The target is a DUF4424 domain-containing protein from an unclassified Mesorhizobium.

Target sequence: MRLRIMALALVALTGRVLASQVQGVEECRNITSDPERLACYDAIPTSGGEKAPVQLAKSFYNVLARDTYRGINAPRIELHVAFANSTDKPVKALSVLIRIRDAFGDDVLVTEAKMDIDIEPHTQSSATPYFYWEDNEFDPGSAYRRILNPVSSKTAQTDVTVKKILYRDGSVDSY

Starting minibinder sequence: MKVTLKKRIKIGDLEIDFFEDDEDGTLIEIFRVSPDDPVNADFVAIFRFDKDGNLIDAELSEQ

Backbone model:
Amino acid sequence: MRLRIMALALVALTGRVLASQVQGVEECRNITSDPERLACYDAIPTSGGEKAPVQLAKSFYNVLARDTYRGINAPRIELHVAFANSTDKPVKALSVLIRIRDAFGDDVLVTEAKMDIDIEPHTQSSATPYFYWEDNEFDPGSAYRRILNPVSSKTAQTDVTVKKILYRDGSVDSY
Amino acid sequence: MKVTLKKRIKIGDLEIDFFEDDEDGTLIEIFRVSPDDPVNADFVAIFRFDKDGNLIDAELSEQ
Repeated sequence: MRLRIMALALVALTGRVLASQVQGVEECRNITSDPERLACYDAIPTSGGEKAPVQLAKSFYNVLARDTYRGINAPRIELHVAFANSTDKPVKALSVLIRIRDAFGDDVLVTEAKMDIDIEPHTQSSATPYFYWEDNEFDPGSAYRRILNPVSSKTAQTDVTVKKILYRDGSVDSY
Repeated sequence: MKVTLKKRIKIGDLEIDFFEDDEDGTLIEIFRVSPDDPVNADFVAIFRFDKDGNLIDAELSEQ
């Protein structure tokens, strides 16, 4: 039987070290001192601001060969997206961050993109709209080439994060 | 306005979404969905019907 020893570089002091490392509410409850328990709750990280009230609801890829009958003049990869609008305001456009990672979790593409998309309040759009990347045989470092293998093997880990929302009334929210 | 989601049906790992468009037509989207990652779905099919029920567009996954 082999014991696995995890090398943790910890100063093993109770209380102070636990307060700085607490990630969840349950760990804070076990602290008996009221000031230290409050400090523990206050130290729980909030990994950013408020989440956008428009969120990715569905995504899928199409990998398409050249097909001039369909107007596809170069091989391309389409990332189809649908968003849920949880607001009372109609959406007119989105700015997003697209992050695509391989099976090992390494980034293969990180890019900003914009999409004109109409989303009524309290509903979900269809997944008809898409972002796309065309092959260019003279550019082996193109986005198409970088994402082709993870996408085709269905191992890509894709995140589409809403960064800006343009509402029909002209207002813009950022996240 | 393009479409509004009217109904979602789940049958096993399939999710079938029914949309109404602003011309009284219907869009049906079908995905294979893992419970672990329901957002990153596998495309199965899309069908679009006009107001009279005629099929005006279809796209099926090759798999």

All structures and outcomes here are computed predictions, and none has been confirmed by experiment.

Does changing the binder with Phe19→Tyr and Val33→Lys favour or disfavour binding?

Result: It strongly disfavours predicted binding. Phe19, on the second strand, rests against target Ser125 and Ser126. Tyrosine keeps Ser126 and hydrogen-bonds to target Gln124 instead of packing on Ser125. Loop residue Val33 grazes target Lys58, whereas the new lysine makes no lasting contact. Like charges may repel here, but the two changes cannot be separated.

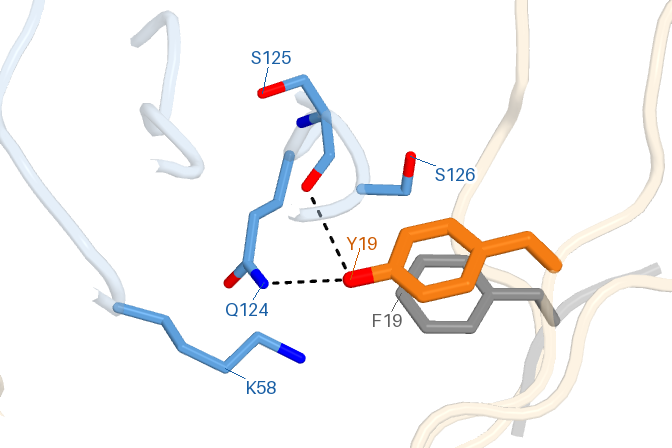
Phe19→Tyr, with the old side chain gray, the new one orange, and target Lys58, Gln124, Ser125 and Ser126 blue. Each close-up shows one of several predicted models, with close polar atoms joined by dashes; the text goes by what most predictions agree on, which may be fewer bonds.

Is the mutant with Arg8→Met and Glu29→Pro better, worse or tied?

Result: Far worse in the model, with a different pose. On the first strand, Arg8 hydrogen-bonds to target Gln124. On the third, Glu29 packs against target Ser126 and Ala127 and hydrogen-bonds to the Ala127 backbone. Neither replacement holds a contact, and proline, which lacks a backbone NH, may also disturb the strand.

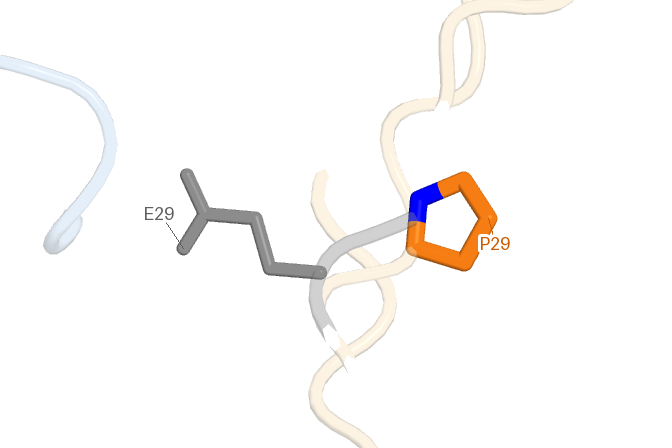
Glu29→Pro, with the old binder laid onto the new pose and no target residue near enough to draw.

What do Met1→Leu and Phe19→Leu do to the interaction?

Result: They are predicted to loosen it. Position 1 has no stable target contact in either form. Leu19 keeps target Ser126 but loses Ser125, suggesting that it covers this surface less well than the flat ring. New contacts from binder Thr4 and Leu5 do not compensate.

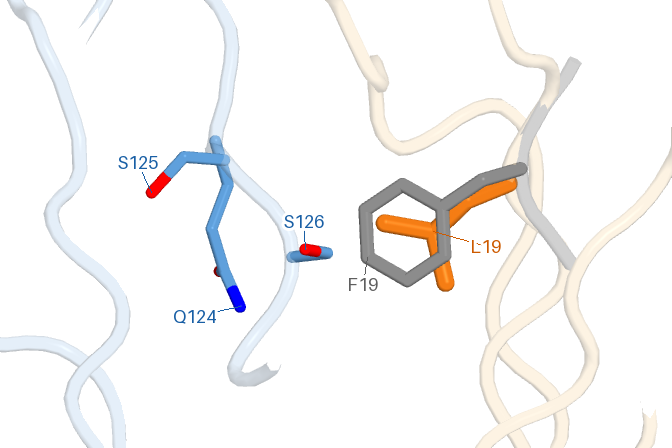
Phe19→Leu beside target Gln124, Ser125 and Ser126.

Does the mutant with Phe43→Gln and Ser61→Gly bind more tightly or more loosely than the running best?

Result: More tightly, by prediction, and it becomes the running best. Gln43, on the fourth strand, packs against target Phe60 as the phenylalanine did, so this contact needs no second ring. Loop position 61 stays off the target, while binder Val3 picks up target Ser125. These contacts do not reveal which change helps.

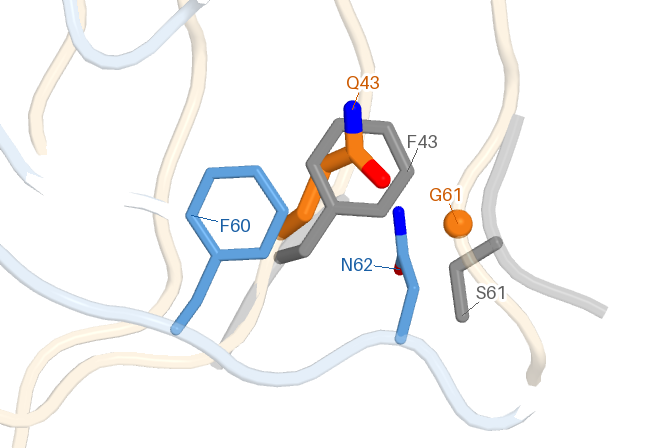
Phe43→Gln and Ser61→Gly, with target Phe60 and Asn62.

How does the mutant with Val39→Asp and Gln43→Phe fare against the running best?

Result: It fares far worse in the model, and the pose shifts. Loop residue Val39 lies across target Leu56, Ala57 and Lys58 and pairs its backbone with target Ser59. Aspartate merely brushes Ala57. Since Phe43 restores the starting residue and still meets target Phe60, the likelier cause is a charge placed where nonpolar packing is needed.

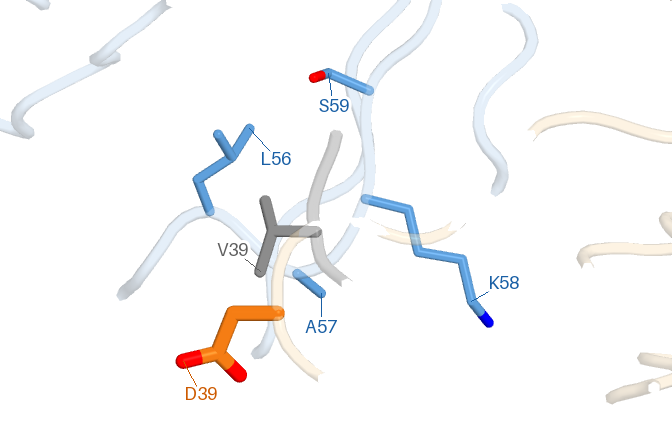
Val39→Asp beside target Leu56, Ala57, Lys58 and Ser59.

Do Leu5→Asn and Phe31→Asp compromise binding relative to the running best?

Result: Yes, predicted binding suffers badly. Leu5, on the first strand, packs on target Gln124 and makes a backbone hydrogen bond to target Thr123, while asparagine only skims Gln124. Phe31, on the third strand, spans target Lys58, Phe60 and Ala127. Aspartate loses Ala127 and gains a salt bridge to Lys58, which apparently cannot make up for the loss of two hydrophobic side chains.

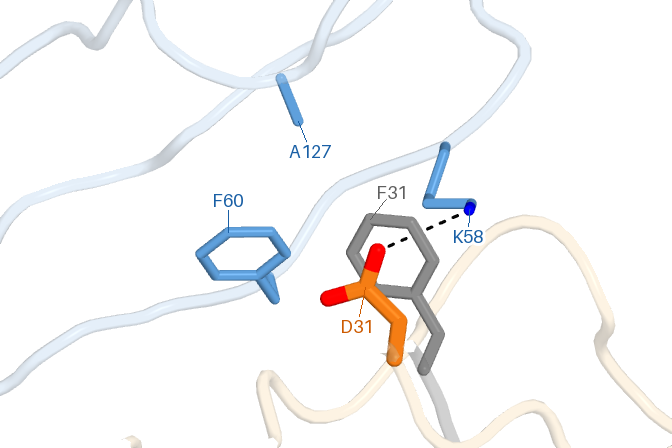
Phe31→Asp with target Lys58, Phe60 and Ala127.

Do Asn40→Thr and Ala41→Met favour or disfavour binding?

Result: They heavily disfavour it in the prediction. In the binder's loop, Asn40 hydrogen-bonds to target Ser59, which threonine hardly reaches. Met41 keeps alanine's packing on target Lys58 and its backbone pairing with Ser59. Binder Val3 and Leu5 also lose packing. The missing hydrogen bond, methionine's length, or both could be responsible.

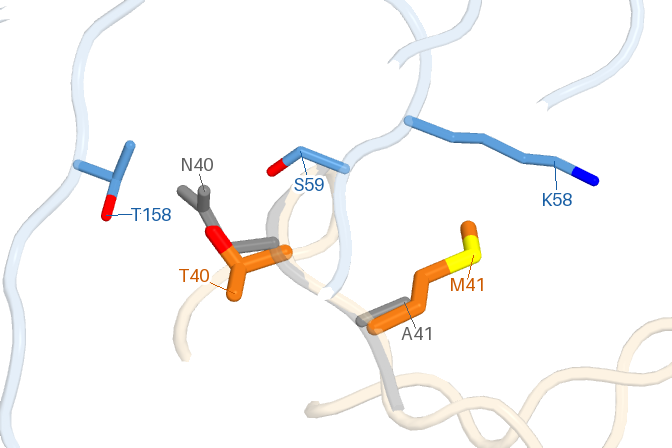
Ala41→Met and Asn40→Thr near target Lys58, Ser59 and Thr158.

Is the mutant with Arg8→Thr and Ile46→Glu better, worse or tied?

Result: Better, as modelled, and both changes carry forward. Thr8 gives up the hydrogen bond to target Gln124 but removes a positive charge near target Lys58. On the fourth strand, a faint contact from Ile46 to target Phe60 becomes one from Glu46 to target Thr128. Relief of repulsion is plausible but not isolated, and the earlier Arg8→Met, paired with a proline, shows that it guarantees nothing.

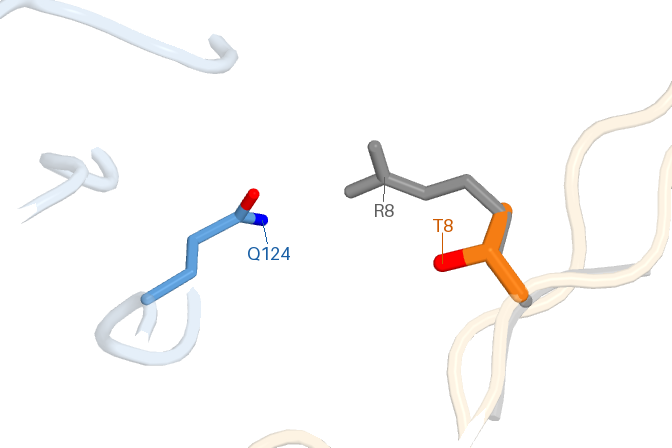
Arg8→Thr beside target Gln124.

What does Glu29→Met do to the interaction?

Result: It is predicted to loosen it greatly, and the model can no longer place the binder reliably. Methionine is about as long as glutamate but cannot reproduce its hydrogen bond to the backbone of target Ala127. This single change, consistent with the earlier proline mutant, suggests that the carboxylate anchors the binder on that target loop.

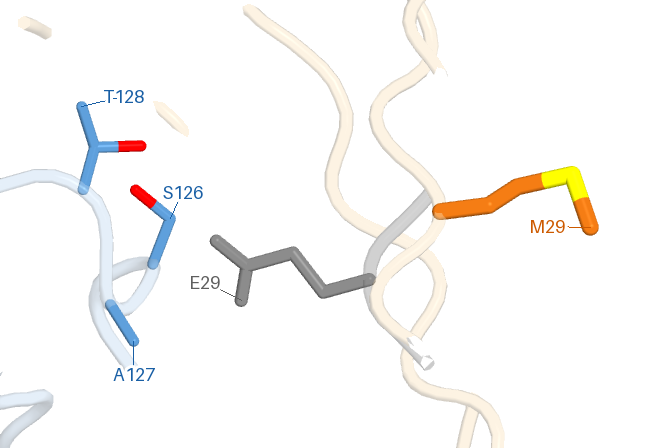
Glu29→Met laid onto the earlier pose, with target Ser126, Ala127 and Thr128.

Does the Glu62→Lys mutant bind more tightly or more loosely than the running best?

Result: Neither; it is expected to bind about as well and is not kept. Near the binder's end, Glu62 lightly touches target Arg2 and Val63, and lysine just as lightly touches target Val63 and Leu64. Such marginal contact probably explains why reversing the charge matters so little.

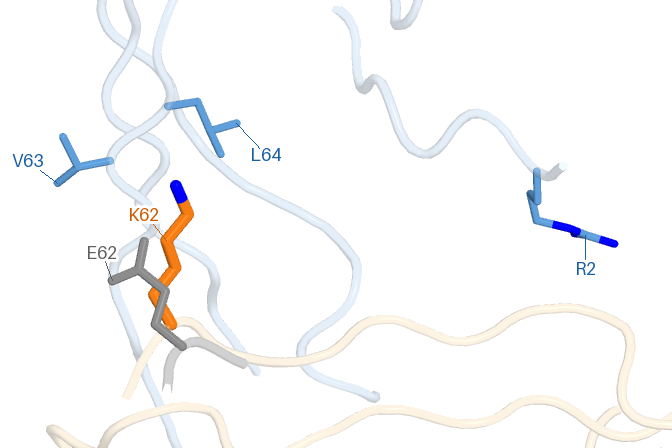
Glu62→Lys near target Arg2, Val63 and Leu64.

How does the mutant with Val3→Leu and Glu59→Asp fare against the running best?

Result: It fares worse in the prediction. Position 3 only skirts the target around Thr123 and Ser126 in either form. Glu59, on the fifth strand, packs against target Arg2 and Arg4 and forms a salt bridge with Arg4, all of which Asp59 loses. The charge is unchanged, so the shorter reach is a likely cause.

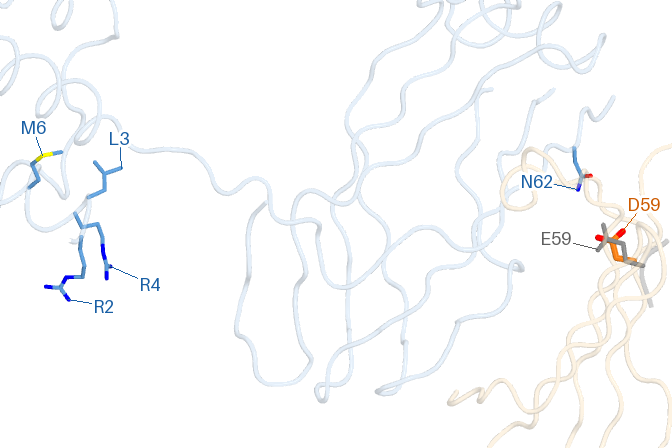
Glu59→Asp with target Arg2, Leu3, Arg4, Met6 and Asn62.

Does Glu15→Met compromise binding relative to the running best?

Result: Yes, predicted binding weakens. Glu15, on the second strand, forms a salt bridge with target Lys58, and neutral methionine scarcely touches that lysine. With nothing else changed, the charge pair appears to be worth keeping.

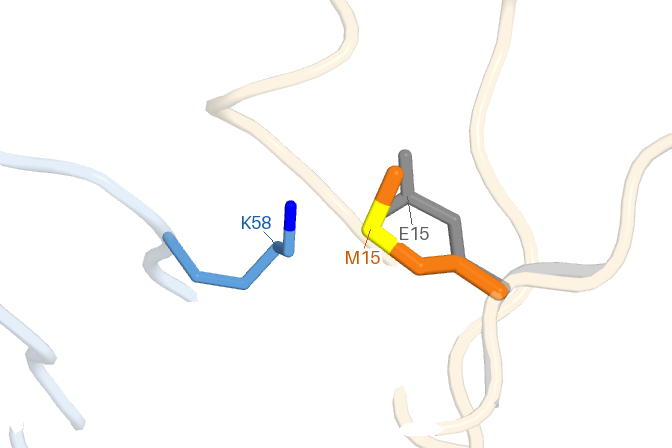
Glu15→Met beside target Lys58.

Do Ala41→Glu and Glu46→Gln favour or disfavour binding?

Result: They sharply disfavour computed binding. Glu41 keeps the backbone pairing with target Ser59 and adds a salt bridge to target Lys58, as does binder Asp17. Binder Leu5 loses its contacts, and position 46 still just grazes target Thr128. Acids may be crowding around one lysine, though neutralising Glu46 could also contribute.

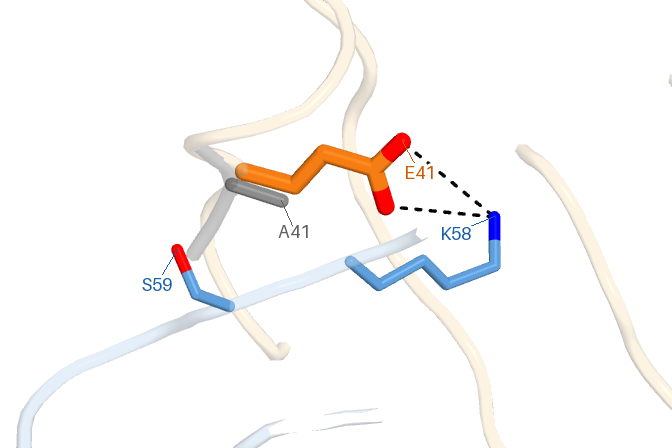
Ala41→Glu with target Lys58 and Ser59.

Is the mutant with Glu15→Pro and Phe31→Tyr better, worse or tied?

Result: Far worse by prediction. Pro15 forfeits the salt bridge to target Lys58 and may distort its strand. Tyr31 keeps Lys58 but loses target Phe60 and Ala127, hinting that the added hydroxyl fits poorly. Binder Asp17 and Glu29 take up salt bridges to Lys58 without rescuing the mutant.

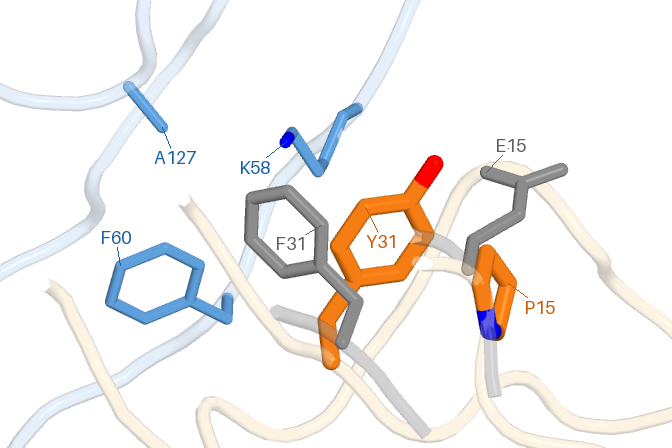
Phe31→Tyr and Glu15→Pro, with target Lys58, Phe60 and Ala127.

What does Ala41→Val do to the interaction?

Result: It tightens the modelled interaction, giving a new running best. Valine keeps the contacts with target Lys58 and Ser59 and also packs on target Phe60, which neither methionine nor glutamate did. A compact, branched hydrophobe seems to suit this space. Elsewhere, binder Asp17 pairs with Lys58 and binder Glu29 hydrogen-bonds to the backbone of target Thr128, while binder Leu5 loses its hold.

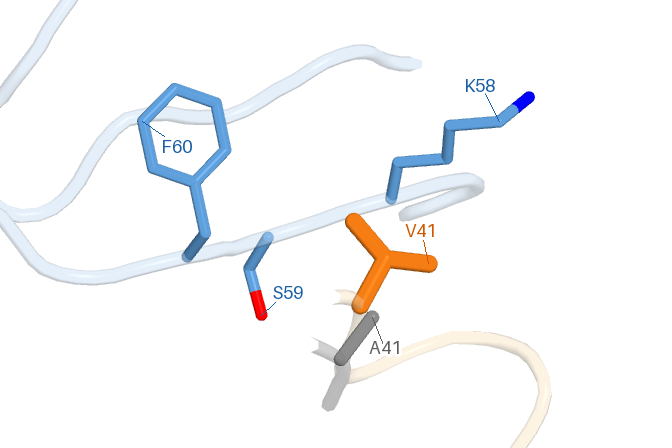
Ala41→Val with target Lys58, Ser59 and Phe60.

Does the Asp17→Leu mutant bind more tightly or more loosely than the running best?

Result: Neither; predicted binding is similar, and Asp17 stays. This second-strand position trades its salt bridge to target Lys58 for a glancing contact with target Gln124, and binder Glu29 loses a hydrogen bond to target Thr128. The bridge seems dispensable, perhaps because binder Glu15 already pairs with that lysine.

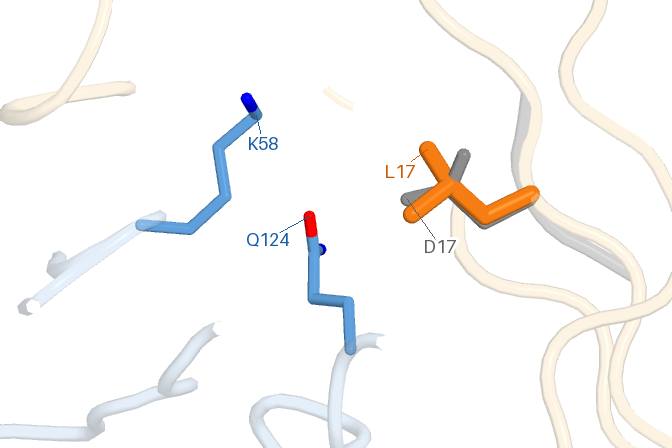
Asp17→Leu with target Lys58 and Gln124.

How does the mutant with Ile56→Met and Ala58→Val fare against the running best?

Result: It fares about equally in the model and is not kept. Both positions lie on the binder's fifth strand and make no persistent target contact before or after, so these hydrophobic swaps probably have little to act on.

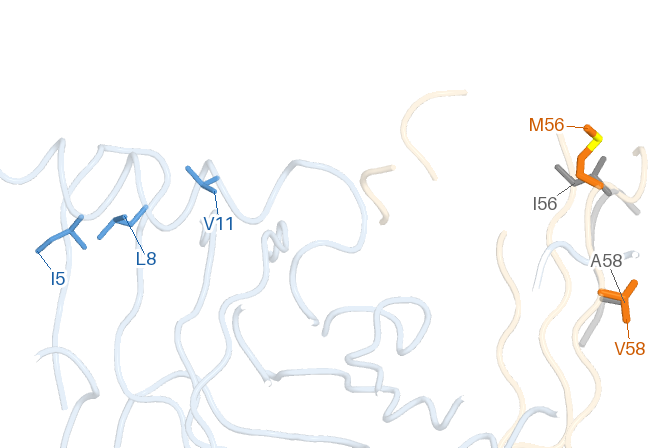
Ile56→Met and Ala58→Val, with target Ile5, Leu8 and Val11.

The best design overall carries Arg8→Thr, Ala41→Val, Phe43→Gln, Ile46→Glu and Ser61→Gly. Its predicted binding is far better than that of the starting design, and its interface is modelled with confidence.

Final sequence: MKVTLKKTIKIGDLEIDFFEDDEDGTLIEIFRVSPDDPVNVDQVAEFRFDKDGNLIDAELGEQ

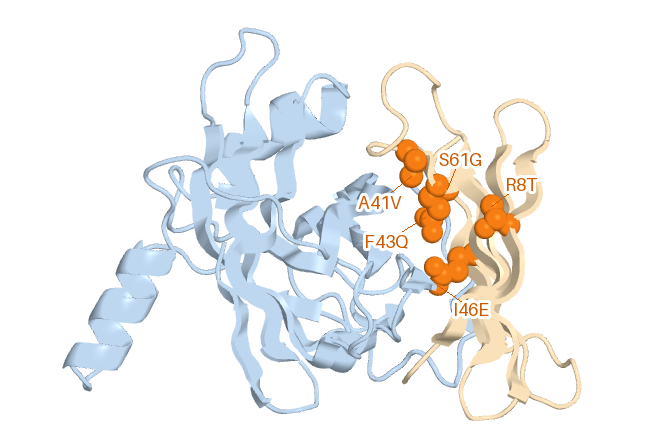
The final complex, with the target pale blue, the binder pale orange and the changed side chains as orange spheres.

The predictions favour a binder that pairs its backbone with target Ser59 and covers the neighbouring strand surface, from Leu56 to Phe60, with nonpolar side chains. Binder Val39, Val41 and Phe31 provide that cover, while Asn40 hydrogen-bonds to Ser59 and Gln43 suffices beside Phe60. On the target loop from Ser125 to Thr128, they favour phenylalanine at binder position 19 and, above all, a hydrogen-bonding glutamate at 29, joined at Thr128 by binder Glu46.

Well-placed acids complete the modelled interface: binder Glu15 for target Lys58, Asp42 for target Lys154, and the long Glu59 for target Arg4 and Arg70. Binder positions 17, 56, 58 and 62 tolerate the changes tried. Although these lessons come from paired changes, the predictions argue against positive charge near target Lys58, prolines in the binder's strands, tyrosine at 19 or 31, and acids in place of the nonpolar residues at 31, 39 or 41, even when they add a salt bridge.